A loop tyrosine, offering an aromatic ring, a hydroxyl and an accessible backbone, is the landmark of this site on a thioredoxin family protein. The binder is a nanobody (VHH), and both chains are numbered sequentially, with no antibody scheme. All structures and outcomes here are computed, and none has been checked by experiment.

Target sequence: MSTKIKETTKSGIFPAITNDKQALVVFHQKNCGACIMLEPVLEKLVEKKDVVVYKVDIHNDMEYTREVGIQGTPTILVYEFGKLVNTLVGYRSLDQLLKAL

Starting nanobody: QVQLVESGGGLVQAGGSLRLSCAASGFTLSDYAAAWFRRAPGKEREFVAAIEADGGTTFYTDSVKGRFTISRDHAKNTVSLQMNSLRPEDTAVYYCATVRPGDPDPYWGQGTRVTVSA

Computed backbone of the complex, before any changes:
């Protein structure tokens, strides 16, 4: 796993994310096929772009998951300098993530 | 009606080869990311290989790199998994899956059994 991809909880994201030019917060869970398919895509993304990825297992931070209103995994929140600018629900290819940034 | 049907499984000796095929009906498979997963007896389903839409990037779990190749056949609306240098630990039911942008979960086939004897 790249050092730009961090498995964490809400407290590991805020306020640190305000210093990231671009960041993704990715809500995921075990036995989620689309989440598993997304993982190698995220690894390639951070190789190509100056982006930080915060991964949150929905079962490891249920309060944050509920606060955001997550309805399914994966859910990808796109941040710029700590401000939420887009939400993507479901799997995305590398090209689709690059276009969304 | 949308369907994914796997085929090509069977019994093979260690070191042998098999080619699995996943045929889609009711939709154009190449518009979707496609993947192979496997479930060994008593274990959870694990990722094996994936191919992006548009014939793009391929991904493999480490244990199959260099031995397995995922590919598409546009004309046949299929995704295949060429499995070479098979090992007993490759024994599993192999499932084809597809996912489109915006879908939270893949669509799954019913699986095809692969048994690799020592």
């Amino acid at each position: 796993m790249s050092t730009k991809i961090k498995e964490t909880t809400k407290s590991g994201i805020f306020p640190a994310i305000t210093n990231d030019k671009q960041a993704l917060v990715v809500f995921h869970q075990k036995n989620c096929g689309a989440c598993i398919m997304l993982e190698p895509v995220l690894e390639k993304l951070v190789e190509k772009k100056d982006v930080v990825v915060y991964k949150v297992d929905i079962h490891n931070d249920m309060e944050y998951t509920r606060e955001v209103g997550i309805q399914g995994t994966p859910t990808i929140l796109v941040y710029e300098f700590g401000k939420l600018v887009n939400t993507l629900v479901g799997y995305r290819s590398l090209d689709q993530l690059l276009k969304a940034l | 009606q949308v369907q994914l049907v796997e085929s090509g499984g069977g019994l093979v000796q260690a070191g042998g080869s098999l080619r699995l095929s996943c045929a889609a009906s009711g939709f154009t498979l190449s518009d979707y990311a496609a993947a192979w997963f496997r479930r060994a007896p008593g274990k959870e389903r694990e990722f094996v290989a994936a191919i992006e839409a548009d014939g793009g990037t391929t991904f493999y779990t480490d244990s199959v790199k260099g031995r397995f190749t995922i590919s598409r056949d546009h004309a046949k609306n299929t995704v295949s998994l060429q499995m070479n240098s098979l090992r007993p630990e490759d024994t599993a039911v192999y499932y084809c899956a597809t996912v489109r942008p915006g879908d939270p979960d893949p669509y799954w086939g019913q699986g095809t059994r692969v048994t690799v004897s020592a």

The tyrosine is target Y91. At the start, binder A33 (CDR1) and V99 (CDR3) lie against it, E52 (CDR2) hydrogen-bonds to it, and D103 (CDR3) pairs with it backbone to backbone. On a neighbouring target helix, I36 and M37 meet binder framework residue F37, while P40, V41 and K44 meet binder F59 (CDR2). Each variant is built on the baseline, the best design so far, and compared with it.

F59->I + P104->K + P106->E is predicted to be helpful and becomes the baseline. In CDR3, binder K104 reaches target G72 and V89, where proline only grazed the surface, and E106 adds a hydrogen bond to the backbone of target G33. The smaller I59 keeps target P40 but gives up V41 and K44. The CDR3 gains may outweigh that loss, though no mutation is isolated.

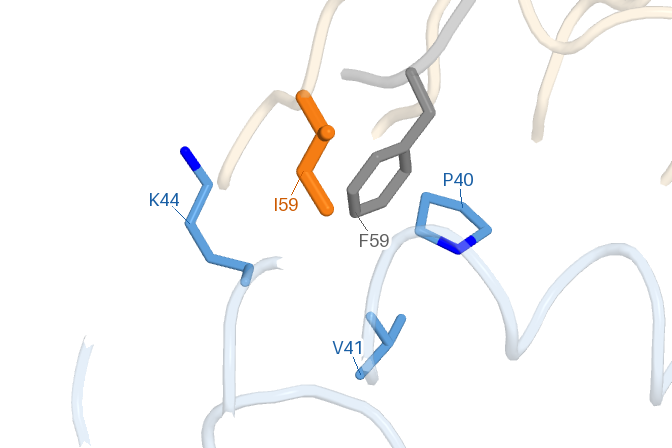
Binder F59->I, with the old side chain in gray, the new one in orange and target P40, V41 and K44 in blue. Here and below, any dashes link polar atoms that lie close in one sampled model; the discussion ignores those that don't recur across predictions.

With T98->I + P101->W + G102->R + K104->T, the nanobody is far less likely to bind, by the model. No reliable complex emerges, so only the old contacts offer clues. In the baseline, binder P101 rests against target Y91 and G102 shares a backbone hydrogen bond with it. Two bulky side chains here could disrupt that close approach.

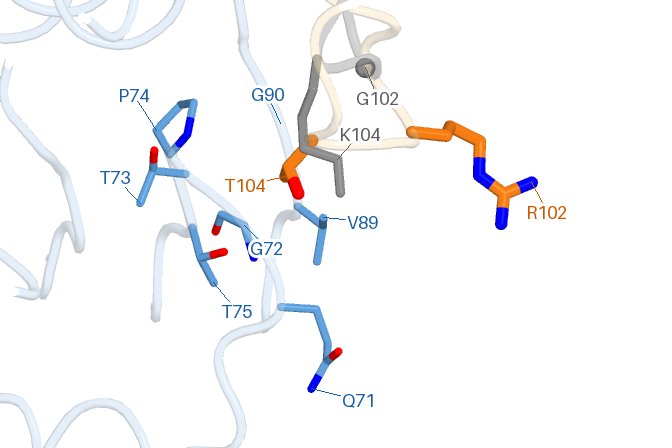
Binder K104->T and G102->R, with target Q71 to T75, V89 and G90.

D54->E + I59->F + P101->V + K104->Y strengthens the modelled interaction, and all four mutations carry forward. Binder Y104 keeps target G72 and V89 and adds T73, P74 and G90, as suits a flat ring lying across glycine-containing loops. The restored F59 touches target V41, K44 and L94, and V101 stays against Y91. Binder D54 sat near the like charge of target D95, whereas E54 has no lasting contact, which may ease repulsion.

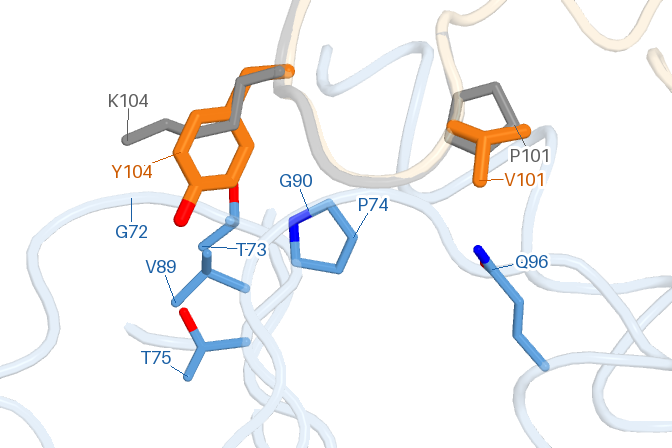
Binder K104->Y and P101->V, with target G72 to T75, V89, G90 and Q96.

E52->Q + Y104->S + E106->P is predicted to be very harmful. Binder S104 replaces the ring's broad coverage with a hydrogen bond to the backbone of target T73. Q52 bonds to the backbone of target L94 instead of to Y91. P106 lacks glutamate's bonds to the backbone of target G33 and A34, and binder W108 leaves target G33 and I36. The missing ring is a plausible cause, but the effects cannot be separated.

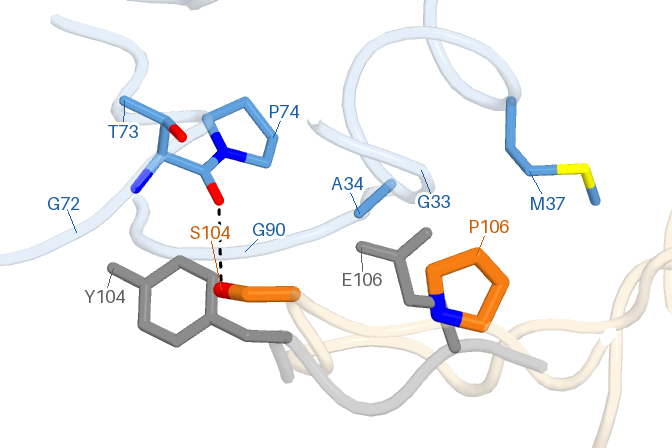
Binder Y104->S and E106->P, with target G33, A34, M37, G72 to P74 and G90.

Under E52->L + D103->Q + E106->P, the modelled interaction gets weaker. Leucine's side chain cannot hydrogen-bond, and binder L52 leaves target Y91 and S93 for the nonpolar P40 and V41. P106 again gives up the bonds to target G33 and A34. Q103 preserves the pairing with target Y91, which uses only main-chain atoms.

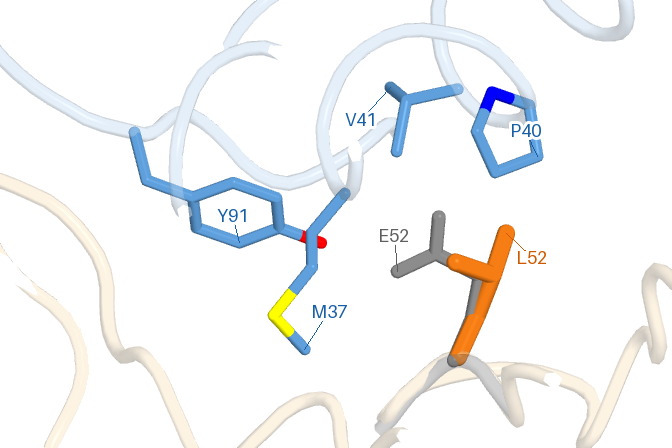
Binder E52->L near target M37, P40, V41 and Y91, with the old binder laid onto the new pose.

T57->I makes binding less likely, by the model. Binder T57 in CDR2 only brushes target D95, and isoleucine finds no stable partner. Elsewhere, binder Y104 loses target P74 and W108 loses I36, while hydrogen bonds to target L94 and T75 appear. These mixed shifts do not clearly explain the result.

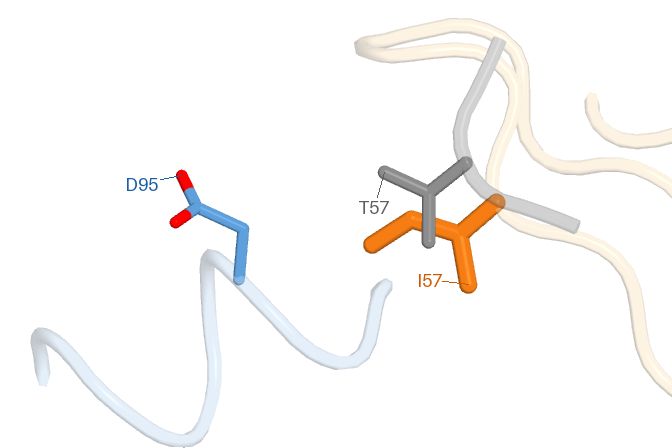
Binder T57->I beside target D95.

For E52->R + T57->S + V101->D + Y104->T, the predicted harm is large, and the model cannot place the nanobody with confidence. The variant reverses the charge of one partner of target Y91, puts a carboxylate where valine touched that residue, and removes the ring at binder position 104. Any of these could contribute.

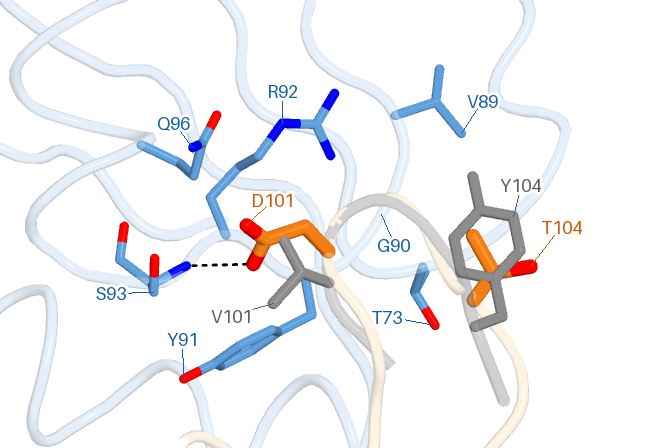
Binder Y104->T and V101->D, with target T73, V89 to S93 and Q96.

E52->L alone makes the modelled interaction much weaker. The hydrogen bond to target Y91 and the contact with S93 disappear, and leucine settles against target M37 and P40. The framework contacts shift too, with binder F37 losing target M37 and F47 moving from P40 to I36. This suggests that glutamate helps hold the whole nanobody in register. It is unclear why the same mutation costs less alongside D103->Q + E106->P.

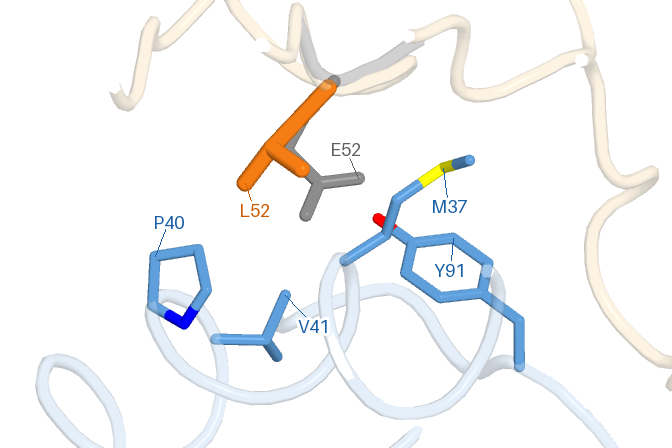
Binder E52->L with target M37, P40, V41 and Y91, the old binder superimposed on the new pose.

R100->K + D103->Q + E106->P is predicted to be harmless but brings no gain, so the baseline stays. Either basic residue at binder position 100 only skims target Y91, and Q103 retains the backbone pairing. P106 lies against target G33, A34 and M37, so nonpolar contact may make up for the lost hydrogen bonds.

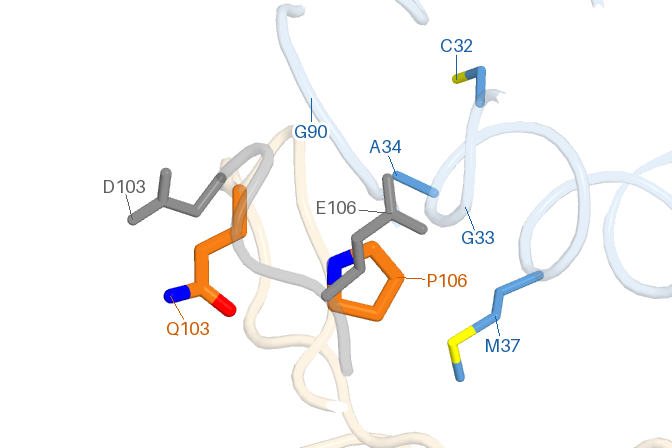
Binder E106->P and D103->Q, with target C32, G33, A34, M37 and G90.

Binder A34->S leaves the modelled interaction essentially unchanged and is not kept. This CDR1 position has only marginal contact with target M37 as either alanine or serine, and the added hydroxyl finds no partner on the target.

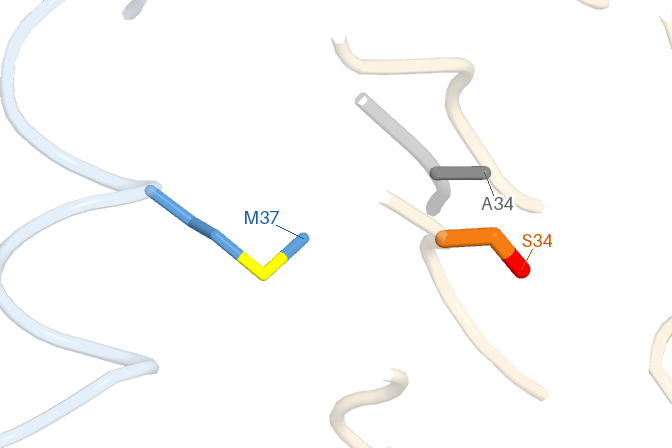
Binder A34->S beside target M37.

G102->W is predicted to be very harmful. Binder G102 forms a backbone hydrogen bond with target Y91, and with tryptophan there the model finds no convincing complex. Glycine probably allows a close approach or a backbone shape that a large residue cannot manage. That would also fit the earlier variant containing G102->R.

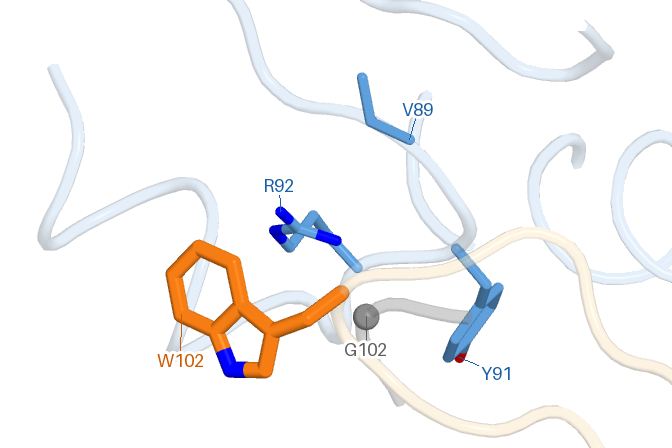
Binder G102->W with target V89, Y91 and R92.

A nanobody carrying A34->V + V99->F + G102->W + Y104->L is much less likely to bind, by the model. Its position on the target is again unresolved. F99 might crowd the space that valine fills among target A34, M37 and Y91, but G102->W does comparable damage alone, so the other mutations cannot be judged.

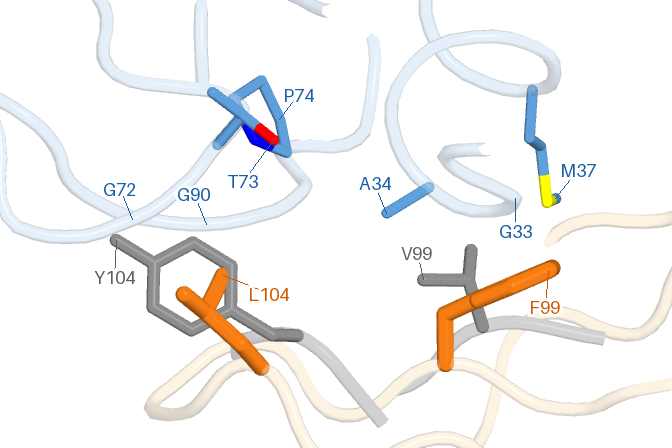
Binder Y104->L and V99->F, with target G33, A34, M37, G72 to P74 and G90.

E52->D weakens the modelled interaction. Aspartate keeps the charge, the hydrogen bond to target Y91 and the contact with S93, but is one methylene shorter. Binder D103 loses its backbone pairing with target Y91, and Y104 loses P74 while gaining a bond to T75. The nanobody may have to shift for the shorter side chain to reach, at a cost to CDR3.

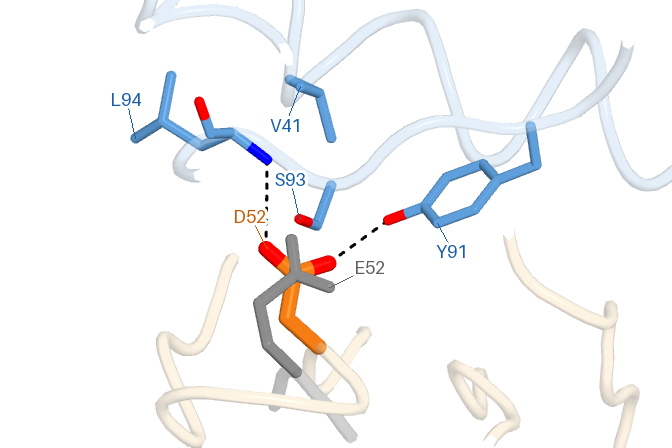
Binder E52->D with target V41, Y91, S93 and L94.

With E106->L, the modelled interaction gets stronger, and this variant becomes the baseline. Binder L106 trades hydrogen bonds to the backbone of target G33 and A34 for nonpolar contact with G33, A34 and M37. Proline reached the same residues in an earlier variant without a gain, so leucine's size or flexibility may matter. Elsewhere, binder E52 gains a bond to the backbone of target L94, F59 moves from L94 to P40, and V101 moves from Y91 to R92.

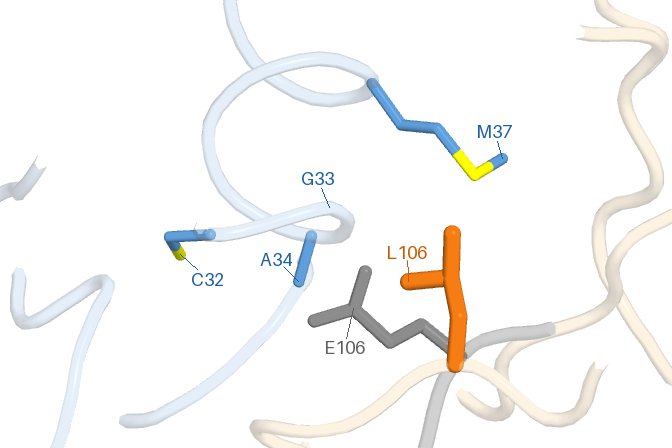
Binder E106->L with target C32, G33, A34 and M37.

After Y104->R, binding is far less likely, by the model. Binder R104 still touches target G72 and T73 and adds a hydrogen bond to the backbone of Q71, but loses V89 and G90. The new bond apparently cannot replace a ring that bridges both target loops.

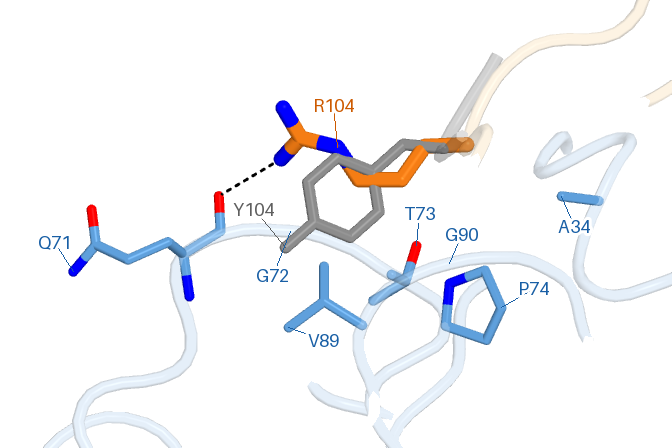
Binder Y104->R with target A34, Q71 to P74, V89 and G90.

A33->I + A35->W + D103->L + L106->H is predicted to be severely harmful, and yields no dependable pose. In the baseline, the small binder residues A33 and A35 sit against target Y91 and M37 respectively, so larger ones may not fit. Histidine also brings polarity to the patch that L106 covered. The individual costs are unknown.

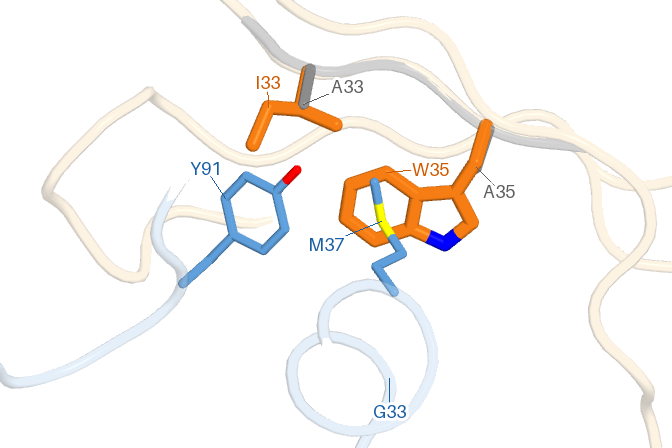
Binder A33->I and A35->W near target G33, M37 and Y91, with the variant laid onto the earlier design's pose.

The best design overall is the baseline set by E106->L, which differs from the start by D54->E + P101->V + P104->Y + P106->L. Its interface is predicted with confidence, and by the model it is far more likely to bind than the starting nanobody.

Final nanobody: QVQLVESGGGLVQAGGSLRLSCAASGFTLSDYAAAWFRRAPGKEREFVAAIEAEGGTTFYTDSVKGRFTISRDHAKNTVSLQMNSLRPEDTAVYYCATVRVGDYDLYWGQGTRVTVSA

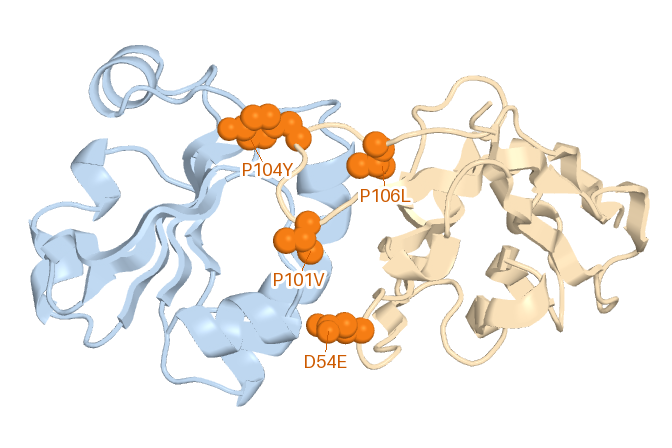
The whole final complex, with the target in pale blue, the binder in pale orange and side chains that differ from the start as orange spheres.

The predictions favor a binder that surrounds target Y91 and pairs with its backbone through binder positions 102 and 103. Glycine is preferred at 102, while 103 accepts glutamine as well as aspartate. Binder A33 and V99 supply compact nonpolar contacts with the tyrosine. At binder position 52, glutamate is favored, lying against target S93 and hydrogen-bonding to Y91 or, in the final design, the backbone of L94.

Around that core, the model prefers tyrosine at binder position 104, spanning target G72, T73, V89 and G90, and leucine at 106, covering target G33, A34 and M37. Binder F37, F47 and F59 line the target helix from I36 to K44, although none is tested alone. The binder changes to avoid, on these predictions, are bulk at 102, a shorter or nonpolar side chain at 52, arginine at 104 and isoleucine at 57. Small residues at 104 and large ones at 33 and 35 also look unfavorable, but that evidence comes only from combined mutations.